The target is an ArsR family DNA-binding transcriptional regulator from Microlunatus soli.

Target sequence: MTPAVADESASLARLARALSDPVRLRMLVALSESPAYPSDLADALKVSPSNMLDHLRHLRECGLVESVPGGVGSFVRLADLHLVTAVEELRNSAAFAVTTRNARSGDRPAGIADESVILAGSCG

Starting minibinder: PRFFKPVGEFKEIVRYKGKEYLAEVRYNKIGKKKPLYSVRVYLDDGEKIYADYEYLEKPLSKKELKKKGLELIEKAFEENIDQ

Predicted structure:
């Protein structure tokens, strides 16, 4: 357990560093869906080619992406297939925990004493 | 929202050495003019996810994708579970 926890902490730190930039966050999400050529990634994210290459260099230096020869040149993918799964699960967790979907339960006009219910759920 | 939509995908429950896995296969087209194709498989036993992939220069029909996906699932078991 201890070695696995240390590996997860290092991986999370690298991911957190990438998530500090909105463009890189979107790049990780897009690459979790599919590998892509840098030009297609830039088009999908509406980012200039030079800006995209700078971000890719950064992610590559952090060990989060890699370039692989194939097709008409080199395409980019997340460096680890487990990272692909982790990014997808992180998207789902964030959407579940803090999404507007949860805001709907607070729309009740009766003032169901939602604070009382929340306190009961939180404090017991 | 999706930036890159898969061209094909399917899920299947598979049993291997007495254990059940949810297998998911995804098939993506990479590029426009001379596209490359990726076939990825995930094997999920509820505790850990195993993954493998293959790249192809030719597109696959729906029938060919199913066959390739099952082959890749078998390969993933051999490489990740069997040692």
């Amino acid at each position: 357990m201890t070695p696995a926890v240390a590996d997860e902490s290092a991986s999370l730190a690298r991911l957190a560093r990438a998530l500090s930039d909105p463009v890189r966050l979107r790049m990780l999400v897009a690459l979790s869906e599919s590998p892509a050529y840098p030009s297609d990634l830039a088009d999908a994210l509406k980012v200039s080619p030079s800006n995209m290459l700078d971000h890719l260099r950064h992610l590559r230096e952090c060990g989060l992406v890699e370039s692989v020869p194939g097709g008409v040149g080199s395409f980019v993918r997340l460096a680890d297939l487990h990272l692909v799964t982790a990014v997808e699960e992180l998207r789902n967790s964030a959407a579940f925990a803090v999404t507007t979907r949860n805001a709907r339960s607070g729309d009740r006009p009766a003032g169901i004493a939602d604070e009382s219910v929340i306190l009961a759920g939180s404090c017991g | 929202p999706r930036f890159f939509k898969p061209v094909g995908e399917f899920k299947e429950i598979v049993r291997y050495k007495g254990k059940e896995y949810l297998a998911e296969v995804r098939y993506n087209k990479i590029g426009k003019k001379k596209p490359l194709y990726s076939v990825r498989v995930y094997l999920d036993d509820g505790e850990k996810i195993y993954a493998d992939y293959e790249y192809l220069e030719k597109p696959l029909s729906k029938k060919e994708l199913k066959k390739k996906g099952l082959e890749l699932i078998e390969k993933a078991f051999e490489e990740n579970i069997d040692q």

Every structure and binding change here is a model's prediction, not a measurement.

## Variant 1: F3L/G31A

The binder's loop residue F3 lies against target R26, V29, A30, E33, A44 and L45, while G31, in another loop, grazes target Y37 and D40. For the complex, F3L/G31A is predicted to be an affinity-reducing change. No reliable placement emerges to explain why, and the starting design remains the incumbent.

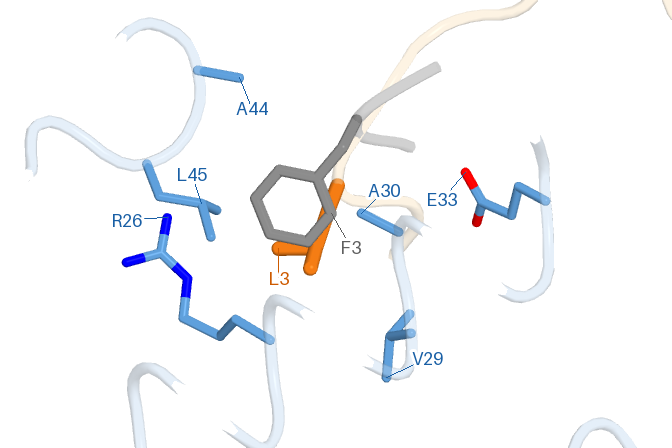
F3L beside target R26, V29, A30 and L45, with the old side chain gray, the new one orange and target residues blue. Only one of the repeated predictions is pictured each time, with dashes for its possible hydrogen bonds; the text follows the consensus of the predictions, so the two can differ.

## Variant 2: F3L/Y55Q

F3L now accompanies a substitution on strand 4, where Y55 contacts target F75 and hydrogen-bonds to target R77. Bottom line on F3L/Y55Q: poorer predicted binding. The binder's position is uncertain, and losing either ring could be responsible.

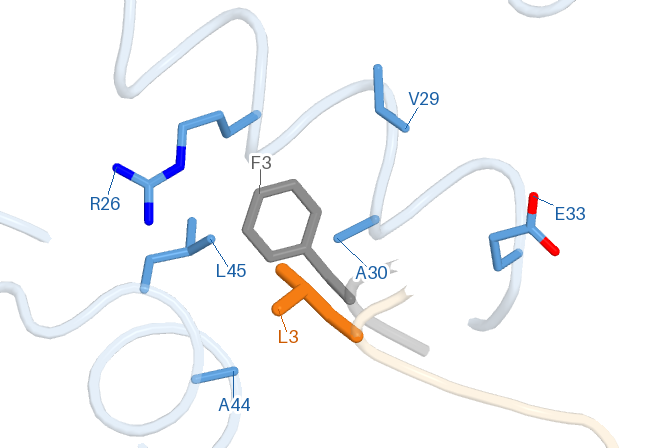
F3L with target V29, A30, A44 and L45.

## Variant 3: F3N/G31F

This variant removes the ring from F3's largely nonpolar site and adds one at G31, near target D40. With F3N/G31F in the binder, computed affinity falls. The binder shifts, N3 holds no lasting contact, and F31 meets target A30, A36, D40, L41 and A44. Binder F4 uses much of that surface and loses contacts, so the rings may compete.

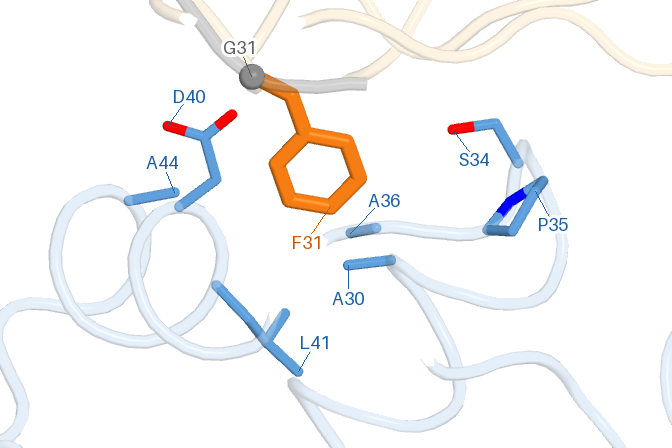
G31F near target A36, D40 and L41, with the old binder overlaid on the new pose.

## Variant 4: F4A/Y55Q

Loop residue F4 covers target A30, S34, A36, L41 and A44, and binder Y55 leans on target F75 and R77. It would seem that F4A/Y55Q leaves predicted affinity lower. The model settles on no clear arrangement, plausibly because two separate patches each lose an aromatic partner.

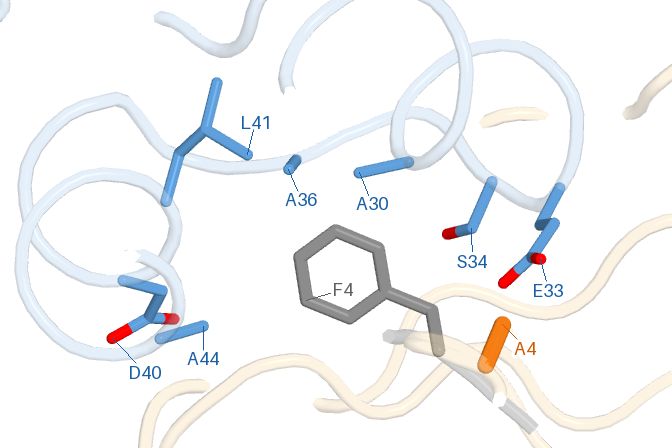
F4A among target A30, S34, A36, L41 and A44.

## Variant 5: P1Q/Y53E

The backbone of N-terminal P1 hydrogen-bonds to target R91, while Y53, on strand 4, touches target L81 and hydrogen-bonds to target R77. Once P1Q/Y53E is introduced, the design is predicted to bind more tightly, and it becomes the incumbent.

Q1 keeps the backbone bond, and E53 retains only the L81 contact. Binder R40 gives up a bond to the target's E33 backbone but reaches target V84, and binder Y42 meets target E88. These adjustments may help, though neither substitution can be credited alone.

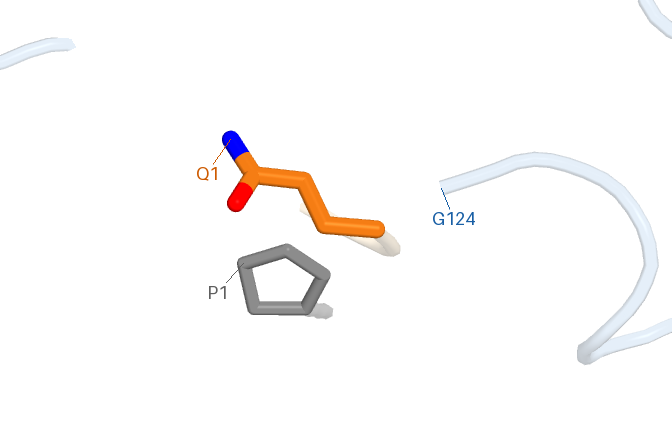
P1Q near target G124, with the old binder overlaid on the new pose.

## Variant 6: R26A/I30K

The binder's own R26, on strand 2, forms a salt bridge with target E88, and its loop residue I30 rests on target P35 and Y37. In the modelled complex, R26A/I30K is a strongly affinity-reducing change. There is no dependable structure to inspect, but losing a charge pair and putting lysine on a nonpolar patch could both be costly.

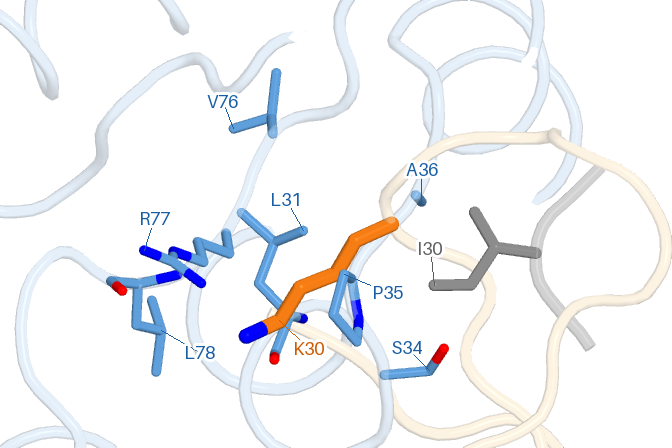
I30K near target S34, P35 and A36, with the variant overlaid on the earlier pose.

## Variant 7: F3E/Y55F

F3 sits by target V29, A30 and L45, while binder Y55 touches target P35 and F75 and hydrogen-bonds to target R77. Bottom line on F3E/Y55F: much poorer predicted binding. The binder cannot be placed reliably. I suspect a carboxylate suits the first site badly, though the missing tyrosine hydroxyl may also matter.

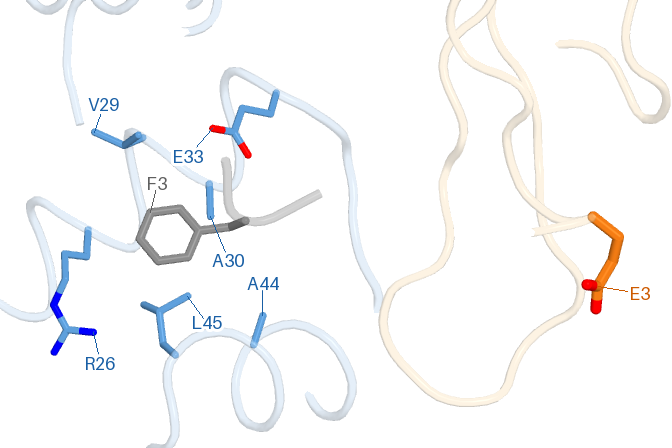
F3E by target V29, A30, E33 and L45, with the variant overlaid on the earlier pose.

## Variant 8: F4Y/I49L

F4 occupies the patch around target A36 and L41, and I49, on strand 4, touches target T85 and E89. When you put F4Y/I49L into the binder, expected affinity falls. The binder moves: Y4 only brushes target E33, L49 meets target L81 and V84, and binder F3 loses target R26 and V29. Perhaps the F4 site cannot accommodate a hydroxyl.

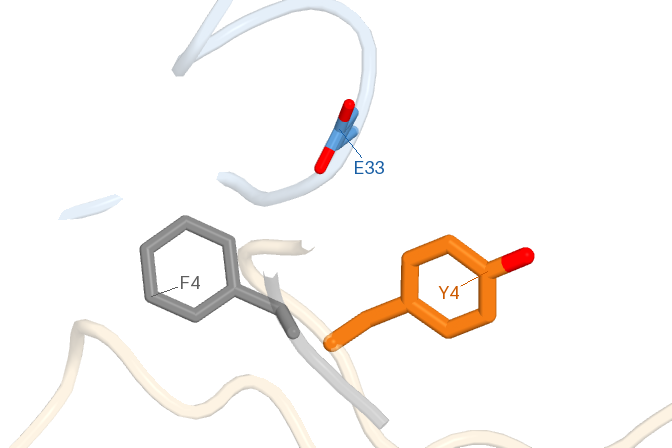
F4Y near target E33, with the old binder overlaid on the new pose.

## Variant 9: I30F/E53Y

I30 contacts target P35 and Y37, and binder E53, here returned to tyrosine, contacts target L81. It would seem that I30F/E53Y leaves modelled affinity lower. F30 lies against target P35 and F75, and Y53 touches target R77 and L81 without its original hydrogen bond. These contacts do not readily explain the decline.

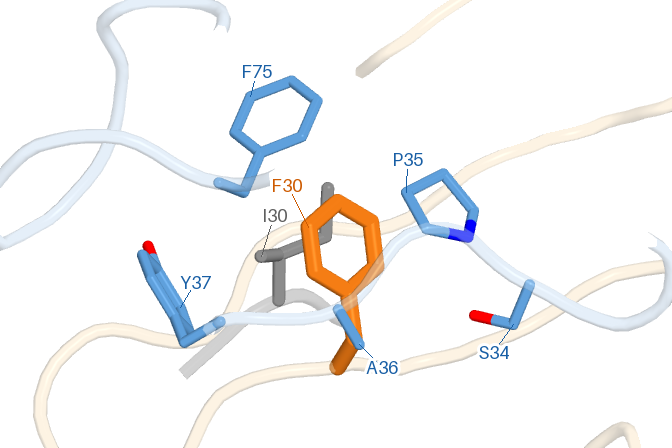
I30F with target P35, Y37 and F75.

## Variant 10: Y27I/I49V

Y27, on strand 2, has no persistent target contact, while I49 touches target T85 and E89. Once Y27I/I49V is introduced, the design becomes a tighter binder in the prediction, and both substitutions join the incumbent.

I27 stays off the interface and V49 keeps only T85. Elsewhere, binder I30 gains target F75 and binder S38 gains target P35. The sheet may seat better, through either substitution or both.

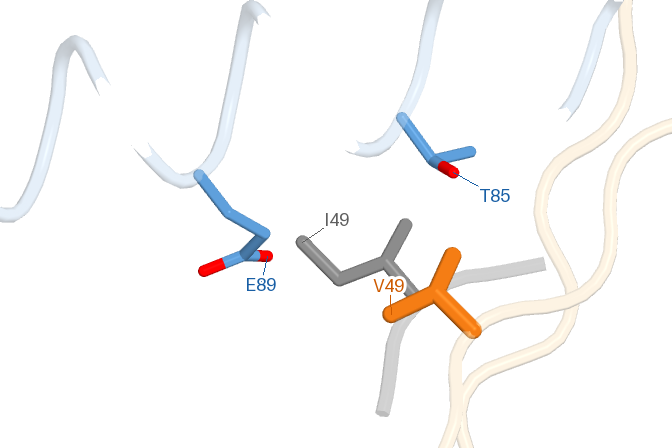
I49V beside target T85 and E89.

## Variant 11: R26F/A51S

Binder R26 pairs with target E88, and A51, on strand 4, skims target L81 and T85. For the complex, R26F/A51S is computed to be affinity-reducing. S51 contacts L81, but F26 finds no stable partner and binder Q1 loses its bond to target R91. As with R26A, the missing salt bridge is a likely contributor.

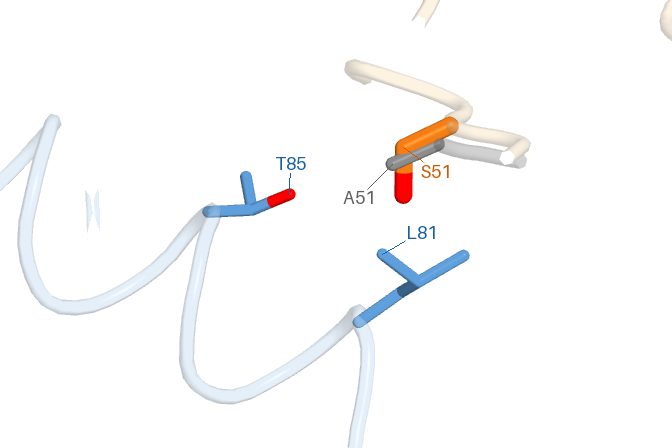
A51S beside target L81 and T85.

## Variant 12: Q1L/E57D

Q1 bonds through its backbone to target R91, and the binder's loop residue E57 hydrogen-bonds to the backbone of target G71. Bottom line on Q1L/E57D: poorer binding is expected. L1 keeps its bond and adds target V29, whereas D57 disengages. Aspartate, one methylene shorter, may simply fail to reach.

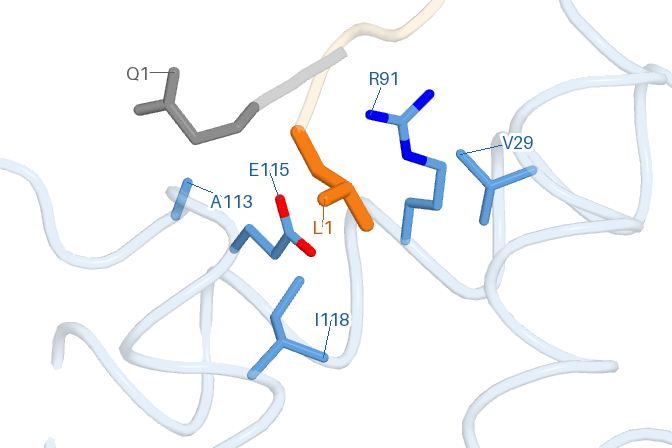
Q1L with target V29, R91 and I118.

## Variant 13: R2V/S38G

Loop residue R2 lies along target E33, and S38, on strand 3, sits against target P35. When you put R2V/S38G into the binder, predicted affinity falls sharply. Neither replacement keeps a contact, and binder N28, I30 and R40 also lose interactions. Arginine may have complemented the acidic E33, and glycine may loosen the strand.

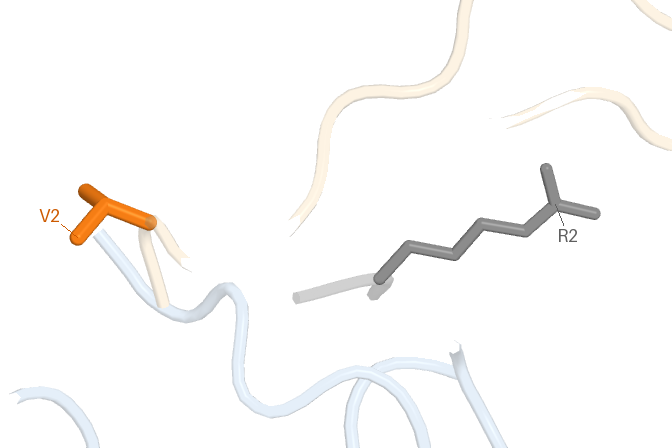
R2V, with the old binder overlaid on the new pose and no target residue near enough to draw.

## Variant 14: K11G/Y55K

K11, on strand 1, makes no regular target contact, whereas Y55 engages target P35, F75 and R77. It would seem that K11G/Y55K leaves computed affinity far lower. The binder repositions, with K55 touching F75 and bonding to the backbone of target P69. Lysine probably makes a poor neighbour for R77, though glycine in a strand could hurt too.

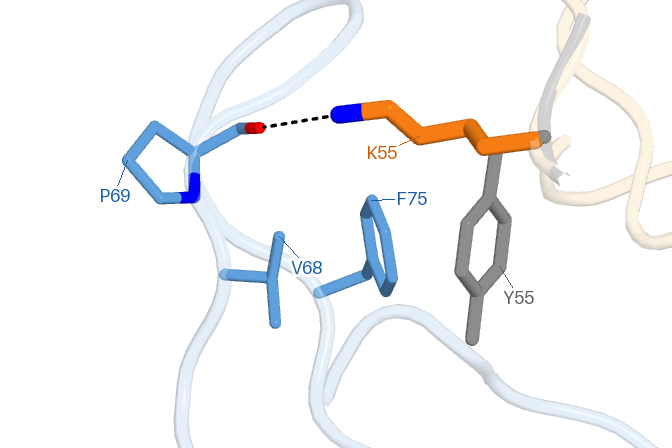
Y55K near target V68, P69 and F75, with the old binder overlaid on the new pose.

## Variant 15: F3L/N28D

F3 spans the patch from target V29 to L45, and N28, on strand 2, touches target S34 and bonds to the target's E33 backbone. With F3L/N28D introduced, the design becomes a much weaker binder in the model.

L3 keeps its backbone bond, but its side chain reaches only target A30 and L45. D28 still touches S34 but loses the hydrogen bond, presumably because aspartate lacks asparagine's donor. A new salt bridge between binder E53 and target R77 does not compensate.

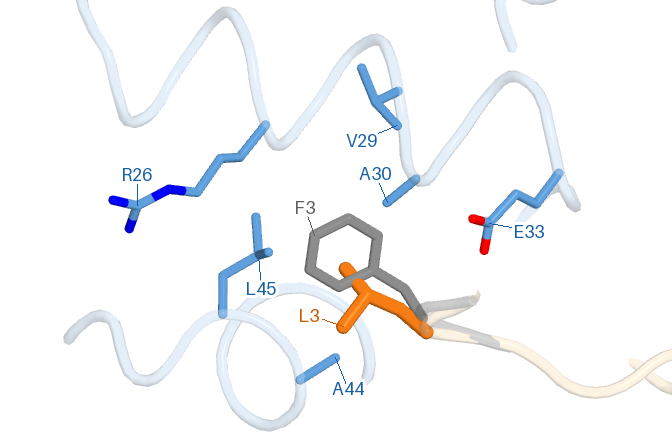
F3L among target V29, A30, E33 and L45.

## Variant 16: Q1D/Y42E

Q1 bonds to target R91, while Y42, on strand 3, lies across target V84, T85 and E88, hydrogen-bonding to the last. For the complex, Q1D/Y42E is predicted to reduce affinity. D1 loses its bond and merely grazes target E33, and E42 sits close to E88, suggesting repulsion on top of lost packing.

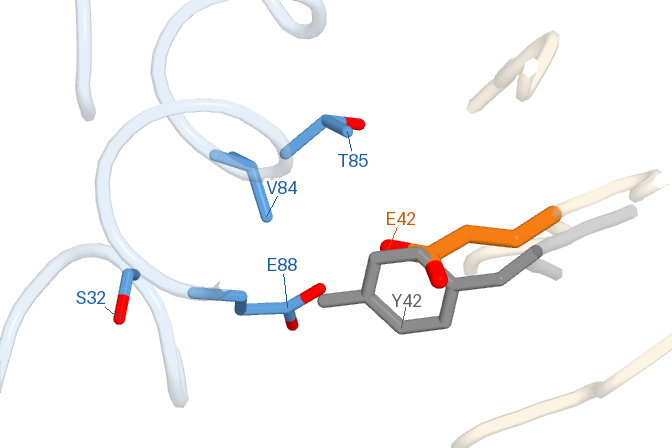
Y42E with target S32, V84, T85 and E88.

## What the target wants

The best design is variant 10, carrying P1Q/Y27I/I49V/Y53E. Its interface is confidently modelled, and it is predicted to bind far better than the start.

Final sequence: QRFFKPVGEFKEIVRYKGKEYLAEVRINKIGKKKPLYSVRVYLDDGEKVYADEEYLEKPLSKKELKKKGLELIEKAFEENIDQ

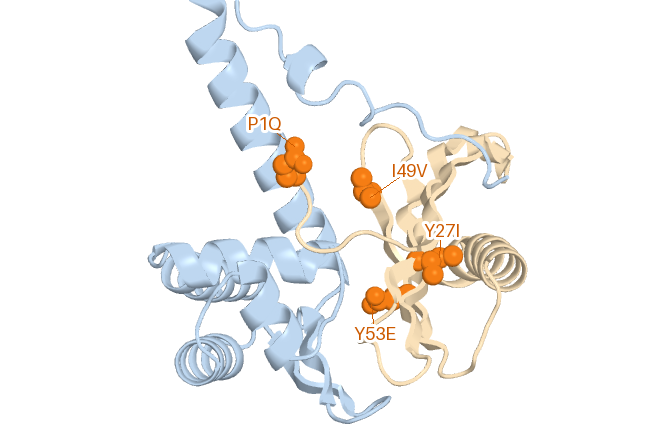
The final complex, with the target pale blue, the binder pale orange and side chains that differ from the start as orange spheres.

Because substitutions came in pairs, preferences at single positions are inferences. The predictions favor phenylalanines at binder positions 3 and 4, covering the nonpolar surface around target A30 and A44 while their backbones bond to target E33. They also favor tyrosines that both pack and hydrogen-bond: binder Y55 at target F75 and R77, and binder Y42 at target V84 and E88.

Around these, they favor binder R26 opposite target E88, binder R2 beside target E33, binder I30 and S38 against target P35, and binder N28, R40 and E57 reaching the target backbone. The predicted gains come from Q1 with E53 and I27 with V49, pairs that leave those side chains in place.

The predictions disfavor shrinking or charging the aromatic anchors, adding a hydroxyl at position 4, placing an acid beside target E88, shortening E57 and putting glycine into the strands.